The binder covers a mostly helical surface of a MarR family DNA-binding transcriptional regulator from Microbacteriaceae, where aromatic and other hydrophobic side chains mingle with charged ones. The binder is a nanobody, numbered sequentially along its chain rather than by an antibody scheme. All structures and binding effects here are computed, and none has been tested experimentally.

Target: MSESVDDWPLGRLLSMAARLVEHSWNDALEQRGLTHAGLIALHFLDAGPLNQTELARSARVENQTMSRTVERLEREGLVRREADPRDRRRQIVSRTEAGTAAWASTRDLEAELFPRLEHPDHLRAQLIEIIHRSSEGRW

Starting nanobody: QVQLQESGGGLVQPGGSLRLSCAASGSTFFIYDMGWYRQAPGKQRELVAAITSGGSTDYADSVKGRFTISRDNAKNTVYLQMNSLKPEDTAVYYCTALETPFLYGYWGQGTQVTVSS

The predicted pose of the binder on its target:
């Protein structure tokens, strides 16, 4: 028999709750044709076009993984690829208007996915207190 | 929301040193993966150095051994110590912060570094 969550220590409860919320977030990204690497790529493209090698470095993934990521983003209409006018052997990736909108939509997504609670302000205050105490006095 | 403010740029002779600082405000600094990027005129922006929230570092090959990224969580600041500077290091240097897993990301406005004799 699995142990009841009602008996778990607060630290275990917090860790499990965080992982479940993150799982829901990743599922919602997948439904939008995004991966973690894709969302990171869209973030770095906010500052302007980059080649795929620099995107891979920024996202800390292998070049092959970023190539698949860019292909998926392009298929979804979120980025476009162009030959570099200074070096036609390279592809420059830029964010489309749809890619900008997709990035912006994730700003509201976390709030949409979070479970509805009866007293969200109380939870917020306690989470903020935990964050502050854990960051301040003990290194 | 995080606001990033770079400082420490300037004009320096080849072989000289500079220390860039990036102060973060508006939220808890220690949870961010931090980085320095640079962009020279006519070139694309490139990663220079990165440091995770846990302290792990990464460097571009062109700066390994010359540049050191570090962070001071008590001061909410990330540093880039740049030694043995070369003319090819001339660029605008940008600080970035990224929080995972929800990917809240921010860029600074940049600071100019010019290396010339």
């Amino acid at each position: 028999m699995s142990e009841s969550v009602d008996d778990w220590p607060l630290g275990r409860l917090l860790s499990m709750a965080a992982r479940l919320v993150e799982h829901s977030w990743n599922d919602a990204l997948e439904q939008r044709g995004l991966t973690h690497a894709g969302l990171i790529a869209l973030h770095f493209l906010d500052a302007g076009p980059l080649n795929q090698t620099e995107l891979a470095r920024s996202a800390r993934v292998e070049n092959q993984t970023m190539s698949r990521t860019v292909e998926r983003l392009e298929r979804e209409g979120l980025v476009r690829r162009e030959a570099d006018p200074r070096d036609r052997r390279r592809q420059i990736v830029s964010r489309t208007e749809a890619g900008t909108a997709a990035w912006a939509s994730t700003r509201d997504l976390e709030a949409e996915l979070f479970p509805r609670l009866e007293h969200p302000d109380h939870l917020r205050a306690q989470l903020i207190e935990i964050i502050h105490r854990s960051s301040e006095g003990r290194w | 929301q995080v606001q990033l403010q770079e400082s420490g740029g300037g004009l320096v002779q080849p072989g000289g040193s500079l220390r860039l600082s990036c102060a973060a405000s508006g939220s808890t600094f220690f949870i961010y993966d931090m980085g320095w990027y640079r962009q020279a005129p006519g070139k694309q922006r490139e990663l220079v150095a990165a440091i995770t929230s846990g302290g792990s570092t990464d460097y571009a090959d062109s700066v390994k051994g010359r540049f050191t990224i570090s962070r001071d969580n008590a001061k909410n600041t990330v540093y880039l110590q740049m030694n043995s500077l070369k003319p090819e290091d001339t660029a605008v240097y940008y600080c970035t912060a990224l929080e995972t897993p929800f990917l809240y990301g921010y860029w600074g406005q940049g600071t100019q570094v010019t290396v010339s004799s």

Every swap is in the binder, and each trial is compared with the running best.

Trial 1. What do F102Y and L103S do together in CDR3? F102 packs against the target's V21, W25 and E110, and L103 against its H36, L39, I40 and W103.

Prediction: The modelled interface improves, and both swaps are kept. Y102 stays against the target's W25 and E110, while S103 hydrogen-bonds to its H36. Binder Y104 gains contacts too, so the loop may settle better, though neither swap alone can be credited.

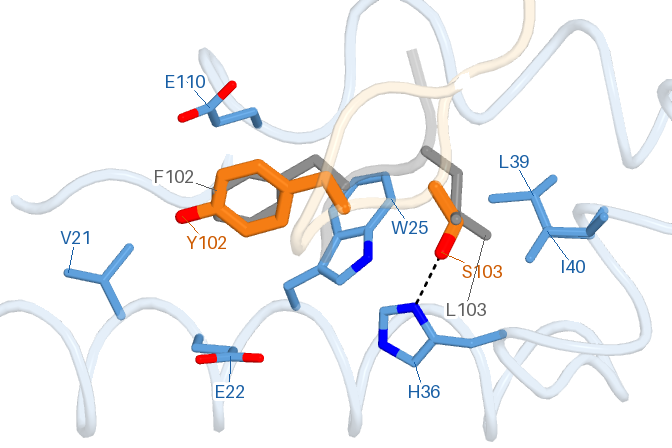
F102Y and L103S near target W25, H36, I40 and E110, with old side chains gray, new ones orange and target residues blue. Dashes in these pictures mark polar contacts in a single prediction; the text goes by what most predictions agree on, which may be fewer bonds.

Trial 2. What happens with A50Y in CDR2, where alanine only grazes the target's R60?

Prediction: This is a better predicted binder and becomes the running best. Y50 lies against R60. An aromatic ring suits arginine's flat, charged end, which may outweigh the binder's lost contacts with target R57.

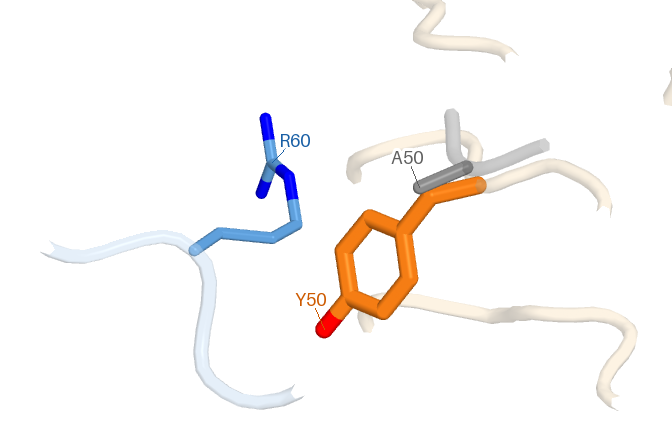
A50Y beside target R60.

Trial 3. How does Y50Q fare, replacing that ring against the target's R60?

Prediction: It comes out behind, so tyrosine stays. Q50 still touches R60 and hydrogen-bonds to the backbone of target R57, but apparently cannot make up for the aromatic face.

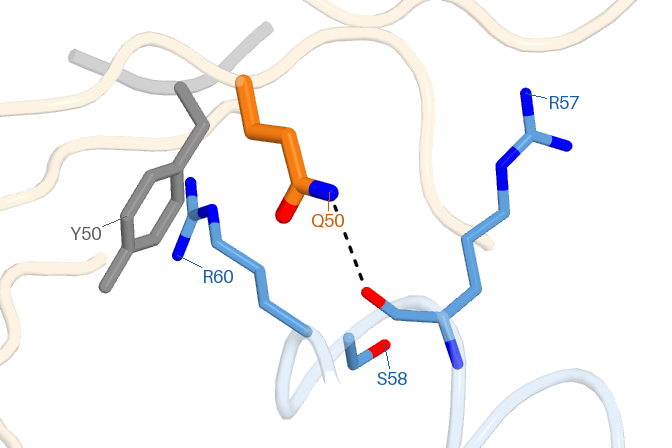
Y50Q with target R57, S58 and R60.

Trial 4. What follows from Y104Q in CDR3, where tyrosine rests on the target's T106 and R107?

Prediction: The swap comes out ahead and is carried forward. Q104 packs on the target's W25 and hydrogen-bonds to its R107 side chain and T106 backbone. A flexible amide probably matches these polar partners better.

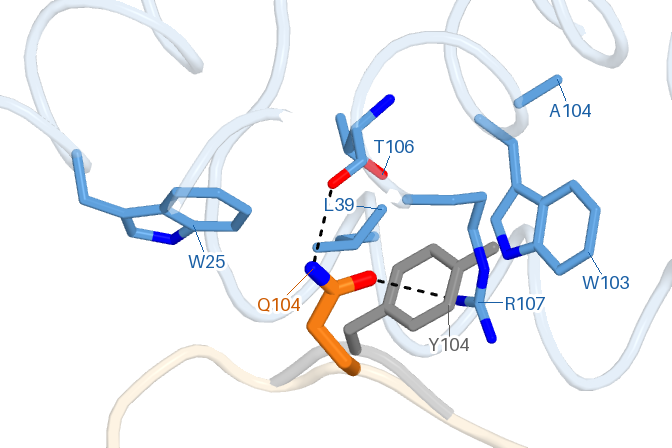
Y104Q among target W25, T106 and R107.

Trial 5. What about T52F in CDR2 with Y106W in CDR3? T52 scarcely reaches the target's R60, while Y106 packs against its R107.

Prediction: The pair makes a better predicted binder, and both are kept. F52 meets R60, and W106 rests on R107. Either could help by offering an arginine more aromatic surface.

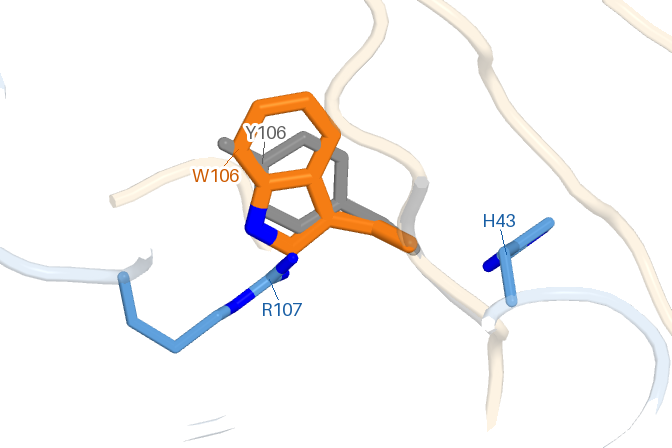
Y106W with target H43 and R107.

Trial 6. Does G54Q matter, at a CDR2 position with no lasting target contact?

Prediction: The modelled interface is about as good as before, and glycine stays. Glutamine finds no steady partner either.

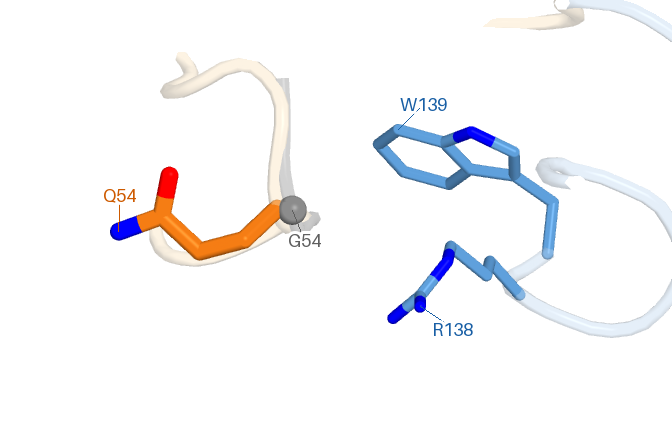
G54Q with target R138 and W139.

Trial 7. How do Y102E and S103L fare together? Y102 touches the target's E22, W25 and E110, while S103 hydrogen-bonds to its H36 and touches its I40.

Prediction: The design falls far behind and is dropped. It has no reliable pose from which to read contacts. Glutamate may be repelled by the two target glutamates, and leucine cannot form serine's side-chain hydrogen bond, but their effects are not separated here.

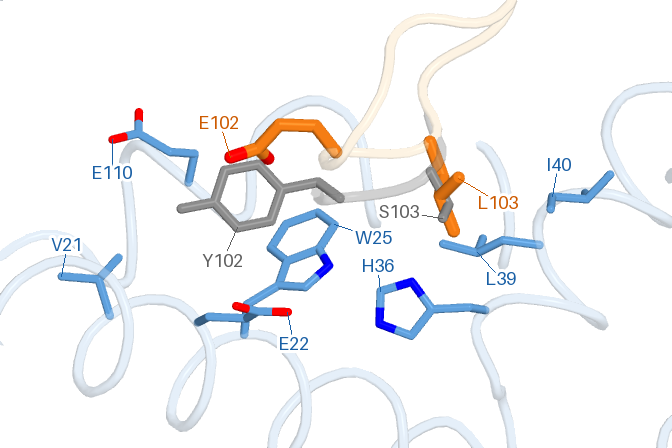
Y102E and S103L with target E22, W25, H36, I40 and E110.

Trial 8. What do S27G in CDR1 and D58G in CDR2 do? S27 brushes the target's H132, and D58 forms a salt bridge with its R60.

Prediction: This is a much poorer predicted binder, with no dependable placement, and neither swap is kept. Losing the salt bridge is a plausible cause, although two new glycines could also loosen the loops.

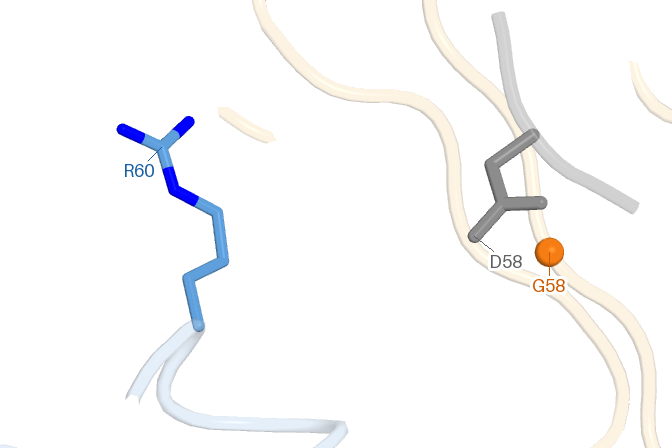
D58G beside target R60.

Trial 9. What comes of L98F and Y102M in CDR3? L98 packs against the target's H43 and F44, and Y102 against its E22, W25 and E110.

Prediction: The modelled interface deteriorates, so both are discarded. F98 additionally reaches target I40, while M102 touches target V21 and W25 but neither glutamate. The binder's CDR1 contacts shift as well. Added bulk at 98 or the missing ring at 102 could be responsible.

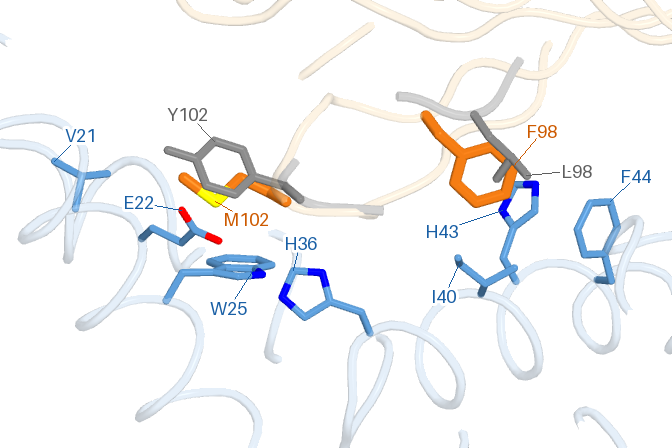
Y102M and L98F with target V21, W25, I40, H43 and F44.

Trial 10. What does Y102F do alone, removing the hydroxyl from the ring that meets the target's E22, W25 and E110?

Prediction: The two designs come out roughly level, and tyrosine stays. Phenylalanine makes the same contacts, suggesting that the hydroxyl adds little.

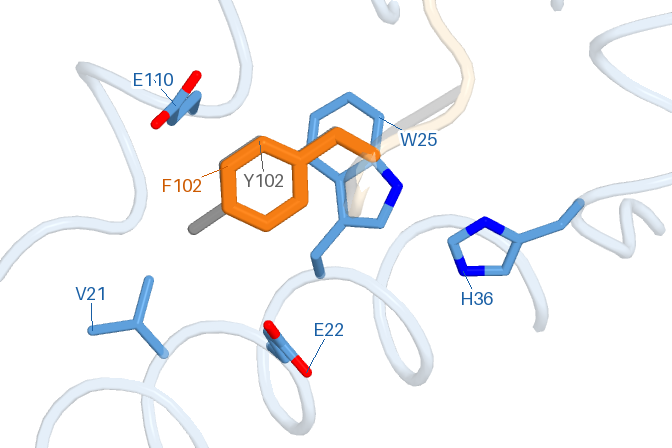
Y102F with target E22, W25 and E110.

Trial 11. How does P101K fare in CDR3, where proline touches the target's E22 and its backbone hydrogen-bonds to target H36?

Prediction: Predicted binding hardly changes, and proline remains. K101 forms a salt bridge with E22, but the H36 bond disappears, so gain and loss may cancel.

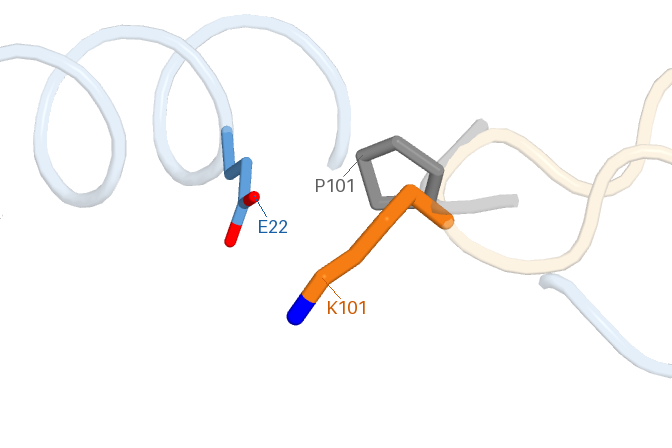
P101K beside target E22.

Trial 12. What about S27N, at the serine that brushes the target's H132?

Prediction: It is a comparable predicted binder and is not adopted. Asparagine only skims target R124 and H132, probably too lightly to matter.

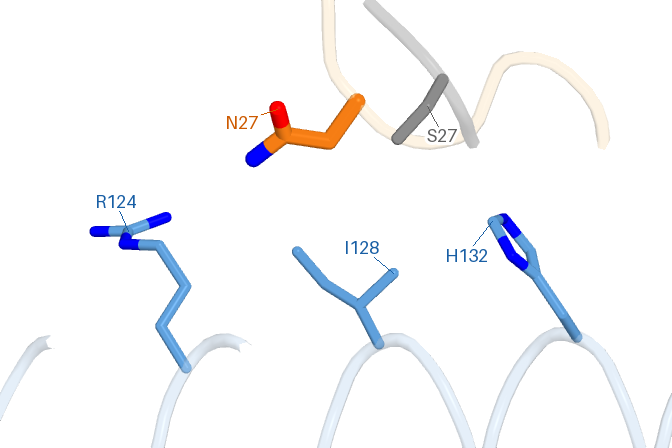
S27N with target R124, I128 and H132.

Trial 13. What happens with F30E in CDR1, where the ring packs against the target's I131 and S135?

Prediction: The design holds about even, and phenylalanine stays. E30 gives up that packing and just grazes target H132, so this edge of the interface seems to contribute little.

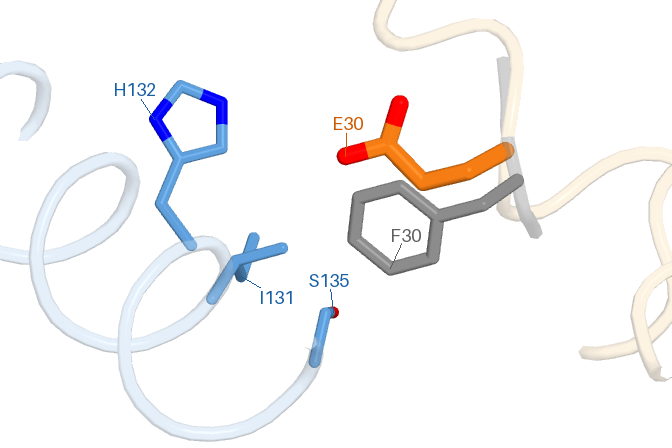
F30E with target I131, H132 and S135.

Trial 14. What does S103L do alone, replacing the serine that hydrogen-bonds to the target's H36 and touches its I40?

Prediction: The modelled interface deteriorates sharply, and serine is retained. Leucine touches the target's W25, H36, L39 and I40, but the hydrogen bond is gone. Binder Y102 also loses its backbone bond to target W25, Q104 leaves that ring, and W106 leaves target R107. The extra bulk probably displaces the loop. This also suggests that L103S drove the gain in trial 1, and that leucine could account for the loss in trial 7.

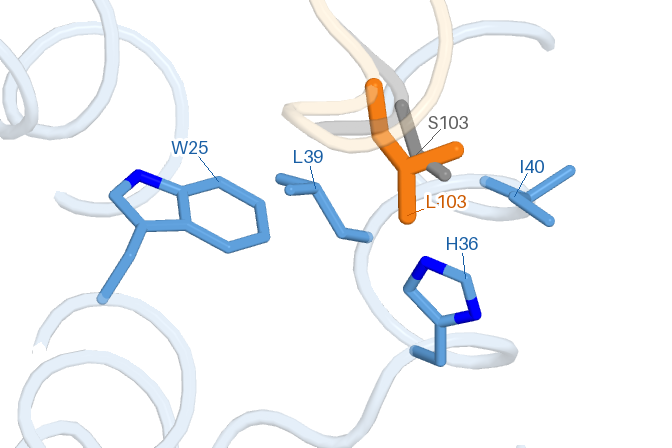
S103L among target W25, H36, L39 and I40.

Trial 15. How do Y102P and G105V fare in CDR3? Besides its ring contacts, Y102 makes a backbone hydrogen bond to the target's W25, and G105 makes one to its R107.

Prediction: The pair comes out far behind, without a trustworthy pose, and is set aside. Proline removes the ring and constrains the backbone, while valine may not fit where glycine does. Either could distort the loop.

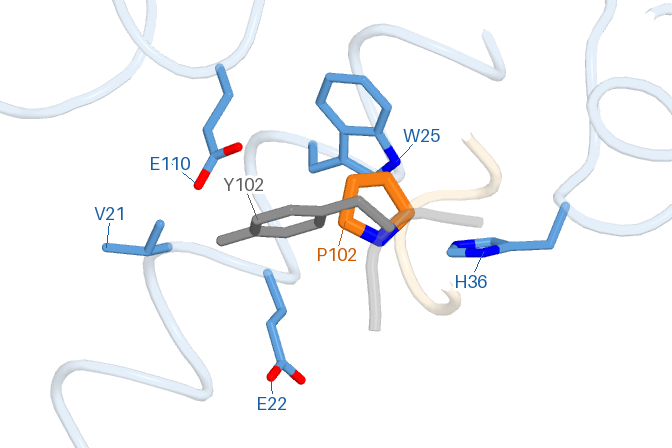
Y102P laid onto the earlier design's pose, with target E22, W25 and E110.

Trial 16. What follows from F52D in CDR2 and E99F in CDR3? F52 rests on the target's R60, and E99 lies near its similarly charged E110.

Prediction: The design comes out ahead and becomes the running best. Neither new residue makes a steady target contact, so the explanation is uncertain. Removing repulsion from E110 may help, as may adding negative charge in the vicinity of R60. The ring at 52 appears dispensable.

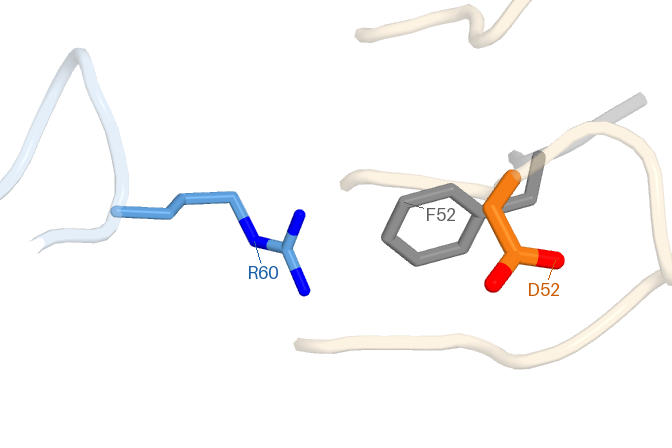
F52D with target R60.

Trial 17. What does Y102V do in place of the ring against the target's E22, W25 and E110?

Prediction: Valine gives a poorer predicted binder, and tyrosine stays. V102 still touches W25 and E110 but loses E22 and the backbone bond to W25. A short, branched side chain probably fills this site less well than either aromatic.

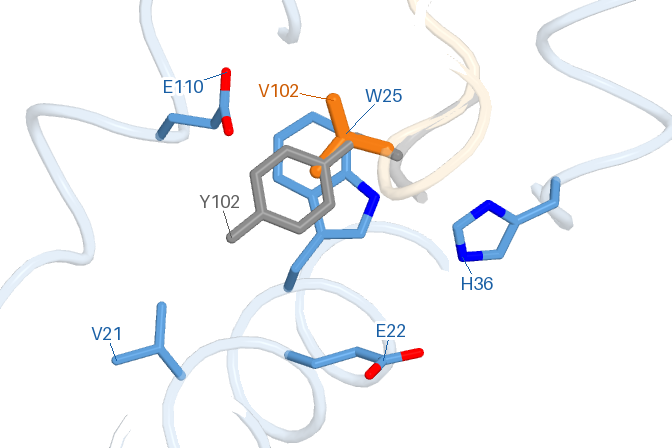
Y102V with target E22, W25 and E110.

The overall best is the design from trial 16, a far better predicted binder than the start, with a confidently modelled interface. It carries A50Y, T52D, E99F, F102Y, L103S, Y104Q and Y106W.

Final nanobody: QVQLQESGGGLVQPGGSLRLSCAASGSTFFIYDMGWYRQAPGKQRELVAYIDSGGSTDYADSVKGRFTISRDNAKNTVYLQMNSLKPEDTAVYYCTALFTPYSQGWWGQGTQVTVSS

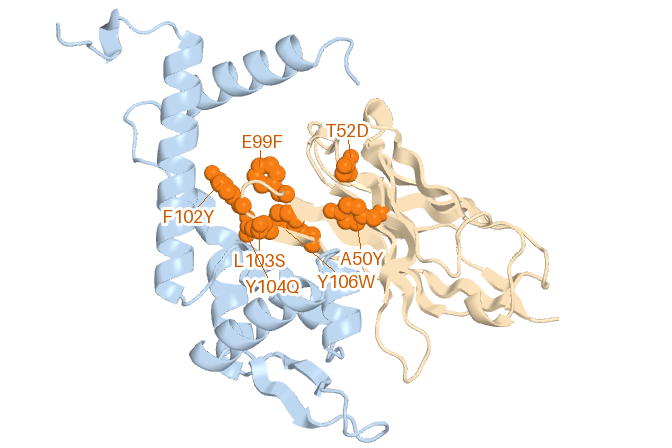
The final complex, with the target pale blue, the binder pale orange and side chains that differ from the start shown as orange spheres.

The predictions favor a closely fitted CDR3: tyrosine or phenylalanine at binder 102 against target W25, a small hydrogen-bonding serine at 103 by target H36, and glutamine at 104 by target T106. Binder G105 and W106 meet target R107, though neither was tested alone. At target R60, the models favor an aromatic at binder 50, with D58 apparently worth keeping for its salt bridge. Framework Y37 and W107, never varied, cover target F44, while the swaps tried alone at binder 27, 30, 54 and 101 make little difference.

The predictions argue against leucine at binder 103, valine at 102 and glutamine at 50. More tentatively, since the evidence comes from paired swaps, they disfavor acidic side chains near target E110 and swaps that constrain the CDR3 backbone.